The target is a DUF4351 domain-containing protein from a Planctomycetaceae bacterium, and the binder is a nanobody. Every structure here is modelled, and every verdict on binding comes from calculation; nothing has been measured at the bench.

Target sequence: MRESVTYQAILEEGREEGGIRELHRMILRQGRVRFGEADEAVRQQIEAIRDIDRLEDLTERLVIVSSWDELMA

Starting nanobody: QVQLVESGGGLVQAGGSLRLSCAASGITSFIRVIGWYRQAPGKERELVAGIRLSDGSTYYADSVKGRFTISRDNAKNTVYLQMNSLKPEDTAVYYCAALSFPRGPEMYWGQGTQVTVSS

The two are predicted to dock like this:
Amino acid sequence: MRESVTYQAILEEGREEGGIRELHRMILRQGRVRFGEADEAVRQQIEAIRDIDRLEDLTERLVIVSSWDELMA
Amino acid sequence: QVQLVESGGGLVQAGGSLRLSCAASGITSFIRVIGWYRQAPGKERELVAGIRLSDGSTYYADSVKGRFTISRDNAKNTVYLQMNSLKPEDTAVYYCAALSFPRGPEMYWGQGTQVTVSS
């Protein structure tokens, strides 16, 4: 539920940036639980993705794949 | 918000079958993935099976491949886990979880249902 004018303004102005960071964080966290800590190359590869649709696809596939390599393929 | 309710757990003899159900209610149109997890006493919760709702692709842990099948019924907002050829090692609390994107990725969990496989 959107609670304040300031919160709504943050969502609109920084929605893309905030959403991207949240997705990066979720992918790395959930992947760590499933596959172990991502190495630096994988972490950098994920953090370089800024397309929200691509990041949402990765977040969904985290439940389907069996490794970091399969996720990033 | 999303609410998940598991059912279908119980006591069954080795070699038997059970079908678990996960009924989703609330704001379900943003659910993208549903997974079944299990947790045996003294062990960590593990992903057993998952289904991506957009394309129907599935995941199964090696320990259950060929014995468990995840499926869904869109008309009922329900996901099933058919468990065949059950073994004592499958004994655990089984949880349904949903990944939803109403305003950002959120994971919702059911209450769990006990599956006990004897003998």
């Amino acid at each position: 539920m959107r609670e304040s004018v300031t919160y709504q303004a943050i969502l609109e102005e920084g929605r893309e940036e905030g959403g991207i960071r949240e997705l990066h964080r979720m992918i790395l966290r959930q992947g760590r639980v499933r596959f172990g800590e991502a190495d630096e190359a994988v972490r950098q590869q994920i953090e370089a993705i800024r397309d929200i649709d691509r990041l949402e696809d990765l977040t969904e596939r985290l439940v389907i794949v069996s490794s970091w390599d399969e996720l990033m393929a | 918000q999303v609410q998940l309710v598991e059912s279908g757990g119980g006591l069954v003899q080795a070699g038997g079958s059970l079908r678990l159900s996960c009924a989703a209610s609330g704001i379900t149109s943003f659910i993208r993935v549903i997974g079944w997890y299990r947790q045996a006493p003294g062990k960590e919760r593990e992903l057993v099976a998952g289904i991506r709702l957009s394309d129907g692709s599935t995941y199964y842990a090696d320990s259950v491949k060929g014995r468990f099948t995840i499926s869904r019924d869109n008309a009922k907002n329900t996901v099933y886990l058919q468990m065949n050829s059950l073994k004592p090692e499958d004994t655990a609390v089984y949880y349904c979880a949903a990944l939803s994107f109403p305003r950002g990725p959120e994971m919702y969990w059911g209450q769990g249902t006990q599956v006990t496989v004897s003998s």

Residues are counted straight along each chain as shown, not by an antibody numbering scheme.

Q: How does the starting design sit on the target?

A: In the model, all three CDR loops lie against a mostly helical patch. Binder Arg32 (CDR1) forms salt bridges with target Glu56 and Glu60, while Arg52 (CDR2) pairs with Asp57 and Glu60 and also lies against Ile64. Val33 (CDR1) rests on Glu60 and Val63, framework Leu47 on Arg34 and Val63, and Tyr59 (CDR2) on Ile64. From CDR3, Leu99 meets Met26 and Thr59, Phe101 covers Glu56, Thr59 and Glu60, and Pro105 sits on Leu23 and Met26. One awkward spot is binder Arg103, close to target Arg15, which has the same charge. This design is the first template, the running best that each mutant is compared with.

Q: Thr28, in CDR1, has no lasting contact with the target. Would Thr28Ile help or hurt the interaction with the target?

A: Neither, really: predicted binding is about the same, and the template stays as it is. Ile28 also finds no lasting contact. Elsewhere, Leu99 picks up Glu60 and Arg103 is no longer near Arg15, but these shifts bring no clear gain. A swap this far from the target probably has little direct leverage.

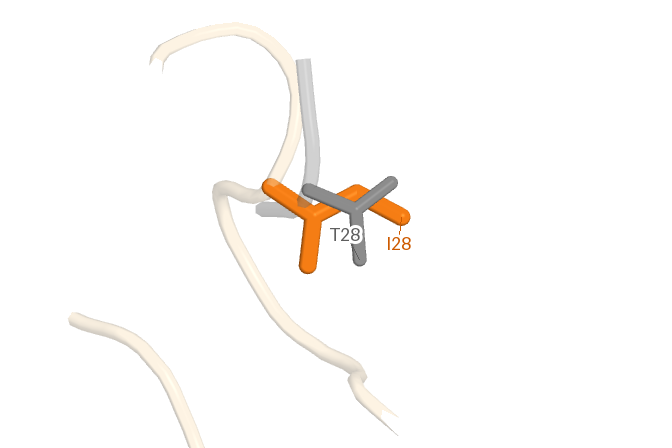
Close-up of Thr28Ile, with the old side chain in gray and the new one in orange; no target residue (blue elsewhere) is close enough to be drawn. Only one of the repeated predictions is pictured each time, with dashes for its possible hydrogen bonds; some don't hold up in repeat predictions, and the text doesn't count them.

Q: Arg52 holds Asp57 and Glu60 by salt bridges and lies against Glu60 and Ile64; its CDR2 neighbor Ser57 only grazes Ile64. Consider Arg52Lys/Ser57Thr. Does it raise, lower, or preserve binding to the target?

A: Lowers it, by a large predicted margin, so the template is unchanged. The model no longer settles on a trustworthy arrangement, leaving no new contacts to read. Lysine keeps the positive charge, so charge alone may not be enough here, though the two swaps cannot be judged separately.

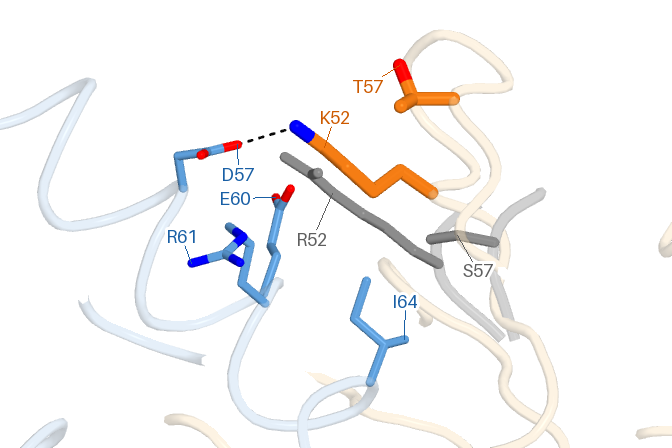
Close-up of Arg52Lys/Ser57Thr with target residues Asp57, Glu60, Arg61 and Ile64.

Q: Val33, in CDR1, rests on Glu60 and Val63. Can Val33Thr be regarded as beneficial for engagement of the target?

A: Yes, it is predicted to be strongly beneficial, and Thr33 joins the template. Thr33 touches the same two residues. Around it, Leu99 gains Glu60, Phe101 gains Leu23, and Arg103 moves out of Arg15's reach. A likely reason is that threonine, similar in size to valine but more polar, is better suited to a spot shared by a charged residue and a greasy one.

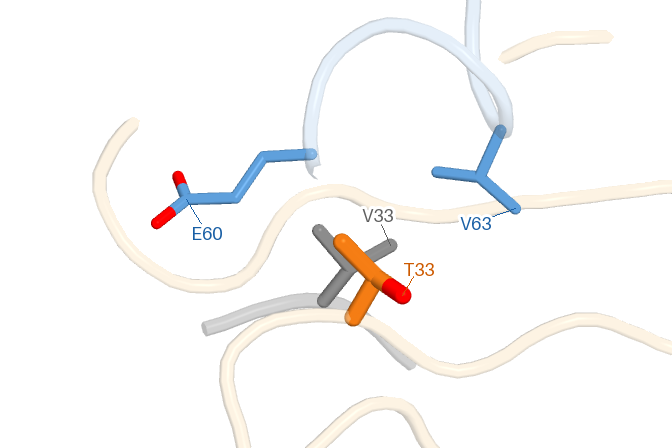
Close-up of Val33Thr with target residues Glu60 and Val63.

Q: Arg32 (CDR1) has a salt bridge to Glu60, and Pro105 (CDR3) sits on Glu22, Leu23 and Met26. Hey, Arg32Met/Pro105Trp: good idea or bad idea for binding?

A: Bad idea; predicted binding drops steeply, and the template stands. No reliable pose emerges for this mutant. Methionine cannot replace arginine's charge beside Glu60, which may be part of the trouble, but the much bulkier tryptophan arrives at the same time and the blame cannot be divided.

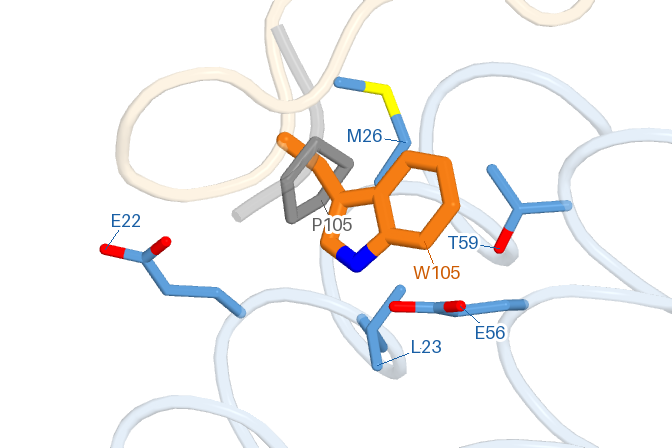
Close-up of Pro105Trp, laid onto the earlier design's pose, with target residues Glu22, Leu23, Met26, Glu56 and Thr59.

Q: Phe101, in CDR3, spans Leu23, Glu56, Thr59 and Glu60. True or false: Phe101Val would boost the binder's affinity for the target.

A: False; the predicted affinity goes down, and by a lot. The template keeps Phe101. Val101 holds none of those four contacts steadily, and Pro105 loses its touch on Glu22. Because this swap is made alone, the loss can be traced to it: valine is probably too small to cover what the phenylalanine ring covers.

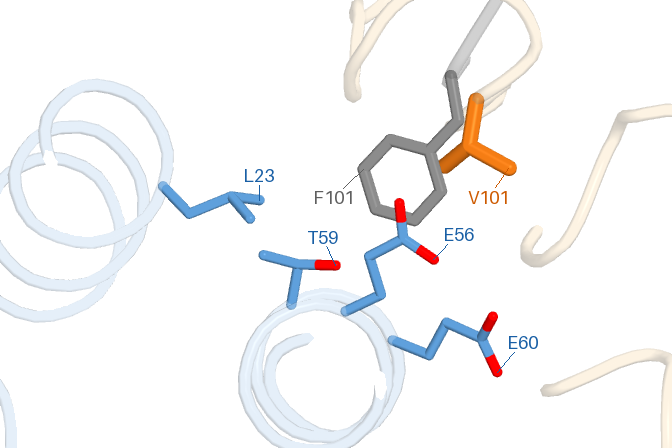
Close-up of Phe101Val with target residues Leu23, Glu56, Thr59 and Glu60.

Q: Glu106, near the end of CDR3, only brushes Met26. Would Glu106Tyr help or hurt the interaction with the target?

A: Neither, really; the prediction hardly moves, and the template is kept. Tyr106 brushes Met26 just as lightly, while neighboring Met107 loses its own contact with Met26. With so little touching on either side of the swap, a small effect is unsurprising.

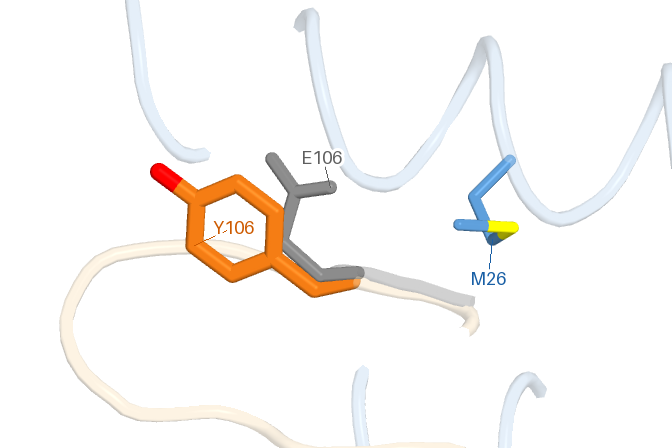
Close-up of Glu106Tyr with target residue Met26.

Q: Arg52 still pairs with Asp57 and Glu60 and lies on Ile64, and Met107 (CDR3) rests on Met26 and Gln30. Consider Arg52Asn/Met107Asn. Does it raise, lower, or preserve binding to the target?

A: Lowers it, with a large predicted loss, and the template does not change. The mutant has no dependable pose. Asparagine is uncharged, so it cannot form Arg52's salt bridges, and it is less greasy than Met107. Either loss could matter, and this test cannot say which does.

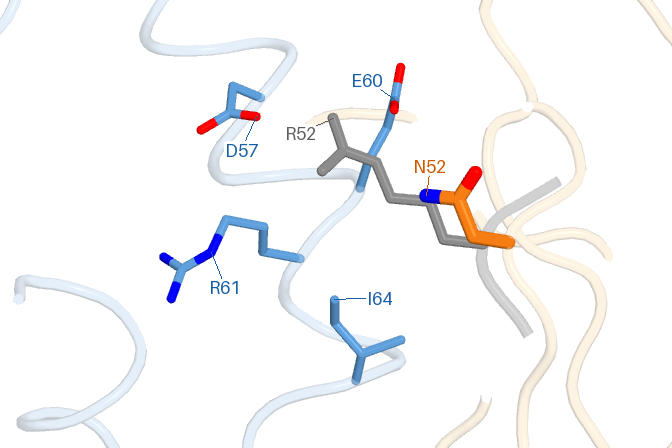
Close-up of Arg52Asn, laid onto the earlier design's pose, with target residues Asp57, Glu60, Arg61 and Ile64.

Q: Thr33 rests on Glu60 and Val63, and next to it in CDR1, Ile34 just reaches Val63. Can Thr33Pro/Ile34Leu be regarded as beneficial for engagement of the target?

A: No, it is predicted to be severely detrimental, so both original residues stay. The model gives no pose worth trusting. Proline is rigid and lacks threonine's polar group, which plausibly disturbs the loop, although Ile34Leu is not tested apart from it.

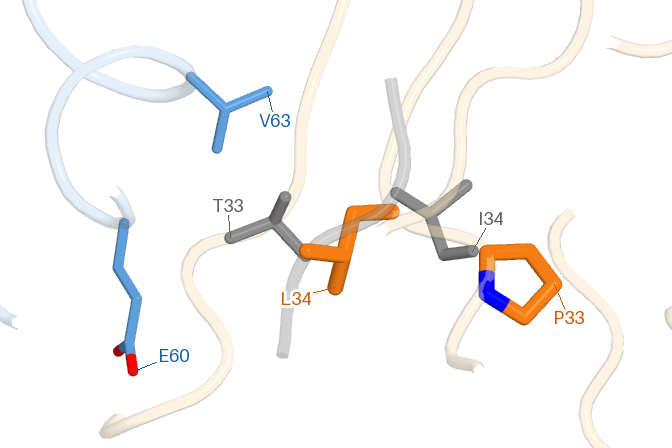
Close-up of Thr33Pro/Ile34Leu, laid onto the earlier design's pose, with target residues Glu60 and Val63.

Q: Thr33 touches Glu60 and Val63; Pro105 touches Glu22, Leu23 and Met26. Hey, Thr33Ile/Pro105Val: good idea or bad idea for binding?

A: Bad idea; predicted binding drops, plainly though not drastically, and the template holds. Both new residues keep the old contacts, and the backbone of Val105 even adds a hydrogen bond to Glu22. Arg32 gains a salt bridge with Asp57, but Arg52 loses its own there along with its contact with Ile64, and Leu47 lets go of Arg34. That weakening around Arg52 may outweigh the gains.

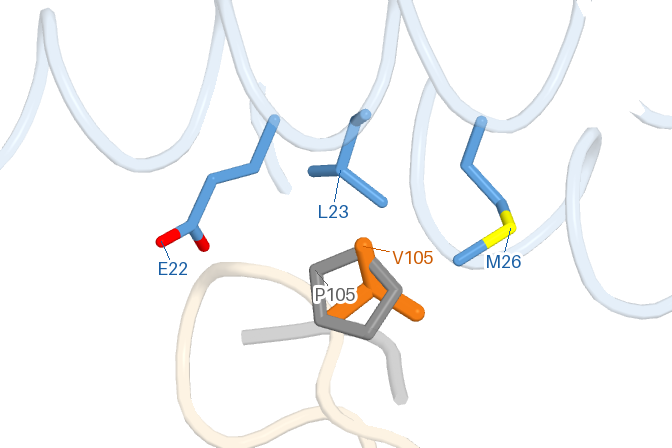
Close-up of Pro105Val with target residues Glu22, Leu23 and Met26.

Q: Arg52 has its salt bridges to Asp57 and Glu60, while Gly104 (CDR3) scarcely meets Glu22. True or false: Arg52Trp/Gly104Tyr would boost the binder's affinity for the target.

A: False; the predicted affinity goes down sharply, and the template remains. No confident arrangement is found. Tryptophan offers bulk but no positive charge for the two acids, a likely handicap, while Gly104Tyr puts a large side chain where there was none. The two effects are not separated.

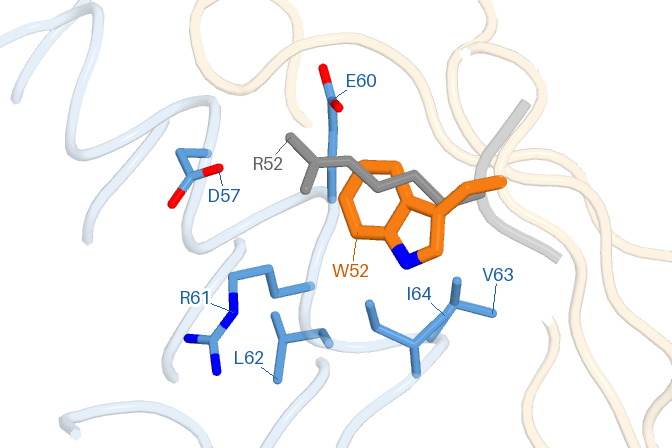
Close-up of Arg52Trp, laid onto the earlier design's pose, with target residues Asp57, Glu60, Arg61, Leu62, Val63 and Ile64.

Q: Arg52 and Pro105 come up again, the first on Asp57, Glu60 and Ile64, the second on Glu22, Leu23 and Met26. Would Arg52Tyr/Pro105Met help or hurt the interaction with the target?

A: Hurt, and badly, by the model's reckoning; the template is untouched. The pose is again too uncertain to read. Tyrosine, like tryptophan, cannot supply the positive charge facing Asp57 and Glu60, though Pro105Met may contribute too.

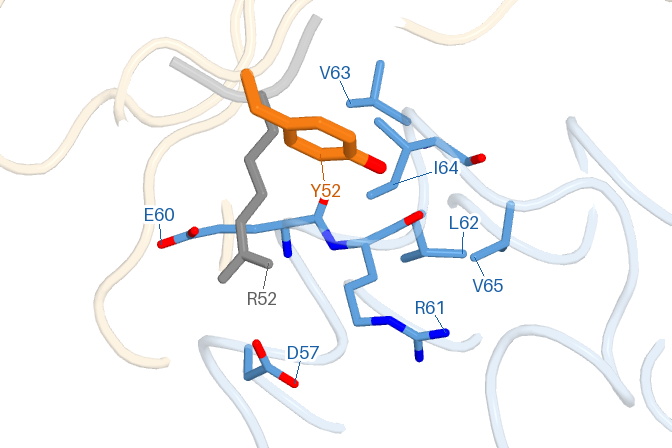
Close-up of Arg52Tyr, laid onto the earlier design's pose, with target residues Asp57, Glu60, Arg61, Leu62, Val63, Ile64 and Val65.

Q: Ile34 (CDR1) grazes Val63, and Thr58 (CDR2) grazes Ile64. Consider Ile34Val/Thr58Tyr. Does it raise, lower, or preserve binding to the target?

A: Raises it, a plain predicted gain, and both swaps enter the template. Yet Val34 and Tyr58 graze the same residues as before, and the contacts do not explain the improvement. Nor can it be assigned to one swap or the other.

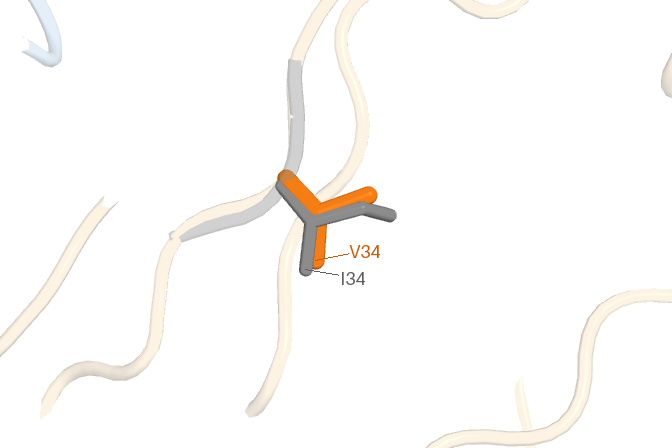
Close-up of Ile34Val; no target residue is close enough to be drawn.

Q: Arg32 now bridges both Glu56 and Glu60, and Pro105 keeps to Glu22, Leu23 and Met26. Can Arg32Tyr/Pro105Val be regarded as beneficial for engagement of the target?

A: No, it is detrimental, with a large predicted loss, and the template stays put. The mutant yields no reliable pose. Tyrosine lacks the charge that arginine sets against the two glutamates, which is a reasonable suspect, but Pro105Val is changed alongside it.

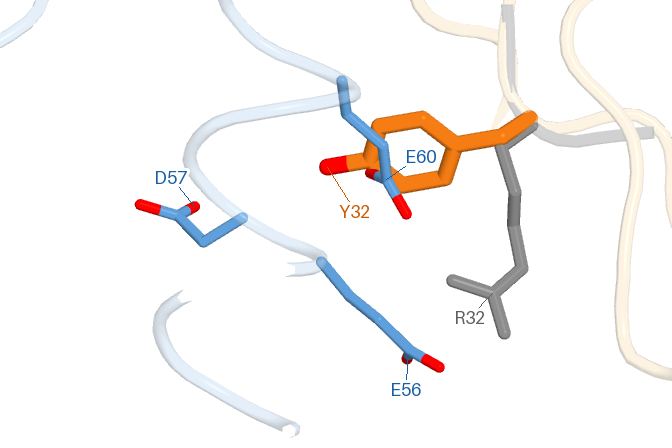
Close-up of Arg32Tyr, laid onto the earlier design's pose, with target residues Glu56, Asp57 and Glu60.

Q: In CDR3, Pro102 has no lasting contact, and Glu106 only skims Met26. Hey, Pro102Phe/Glu106Tyr: good idea or bad idea for binding?

A: Good idea; predicted affinity rises plainly, and both swaps are carried forward. Phe102 still has no lasting contact, Tyr106 still skims Met26, and Arg32 even loses its salt bridge with Glu56, so the contacts leave the gain unexplained. Glu106Tyr alone made little difference on an earlier template, which hints that Phe102, or the pairing, matters.

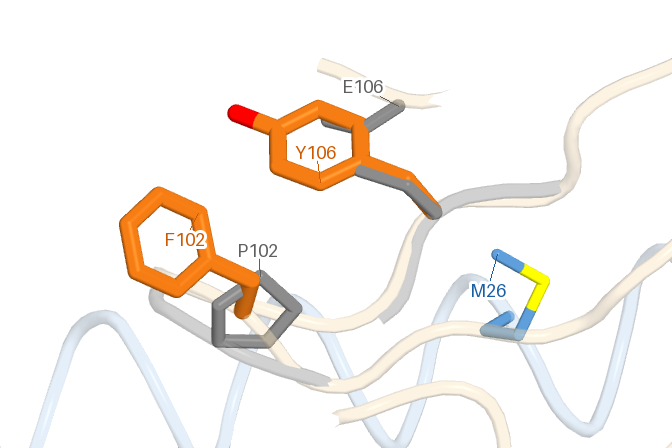
Close-up of Pro102Phe/Glu106Tyr with target residue Met26.

Q: Thr33 lies on Glu60 and Val63, and Leu99 (CDR3) on Thr59 and Glu60. True or false: Thr33Met/Leu99Gln would boost the binder's affinity for the target.

A: False; the predicted affinity goes down heavily, and the template is kept. No trustworthy pose comes back. Methionine is larger and less polar than threonine, and glutamine is more polar than leucine; either mismatch could contribute, and they are not tested apart.

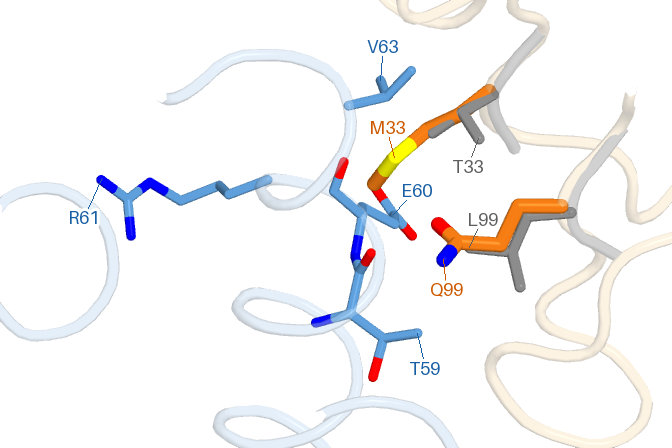
Close-up of Thr33Met/Leu99Gln, laid onto the earlier design's pose, with target residues Thr59, Glu60, Arg61 and Val63.

Q: Tyr59, in CDR2, rests on Ile64. Would Tyr59Gly help or hurt the interaction with the target?

A: Hurt: predicted binding is plainly worse, and Tyr59 stays. Gly59 only grazes Val63 and Ile64. Glycine has no side chain to lay against Ile64, which probably accounts for the loss, since nothing else is changed.

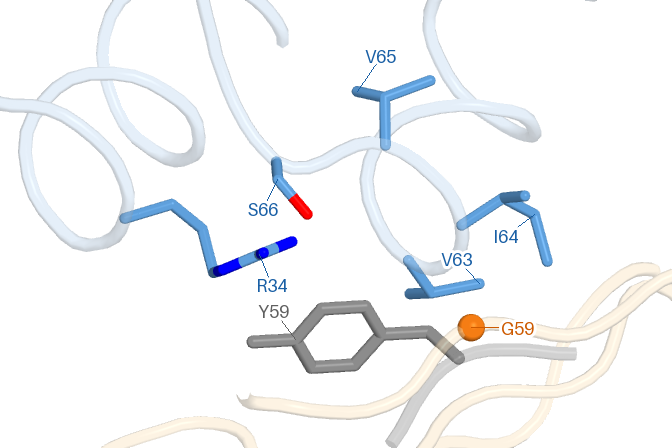
Close-up of Tyr59Gly with target residues Arg34, Val63, Ile64, Val65 and Ser66.

Q: Which design is the overall best?

A: It is the template carrying Val33Thr, Ile34Val, Thr58Tyr, Pro102Phe and Glu106Tyr, predicted to bind far better than the starting design.

Final nanobody: QVQLVESGGGLVQAGGSLRLSCAASGITSFIRTVGWYRQAPGKERELVAGIRLSDGSYYYADSVKGRFTISRDNAKNTVYLQMNSLKPEDTAVYYCAALSFFRGPYMYWGQGTQVTVSS

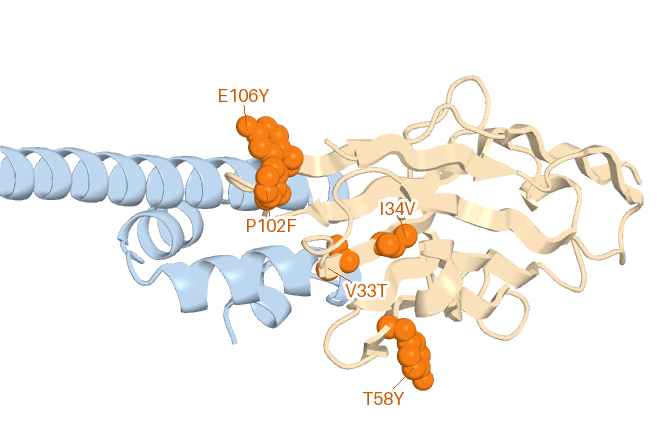
The whole final complex, with the target in pale blue, the binder in pale orange and the side chains that differ from the start shown as orange spheres.

Q: What does this target want from a binder?

A: The predictions favor positive charge facing the acidic cluster of Glu56, Asp57 and Glu60, with greasy or aromatic side chains around it. Arginine is the best choice seen at positions 32 and 52: uncharged replacements fail at both, and even lysine fails at 52, though always with a second swap present. Position 33 favors small, polar threonine over valine; isoleucine, methionine and proline also do worse there, but only in pairs. The clearest single-swap lessons are to keep a large aromatic at 101, across Glu56, Thr59 and Glu60, and tyrosine rather than glycine at 59, against Ile64. Proline at 105, beside Leu23 and Met26, is worth keeping, since every mutant that replaces it loses, again always in company. Leu99 and Met107 look worth keeping greasy, on similarly shared evidence. Tyr58, Phe102 and Tyr106 come with gains that their contacts do not explain, so they are better treated as leads than as rules.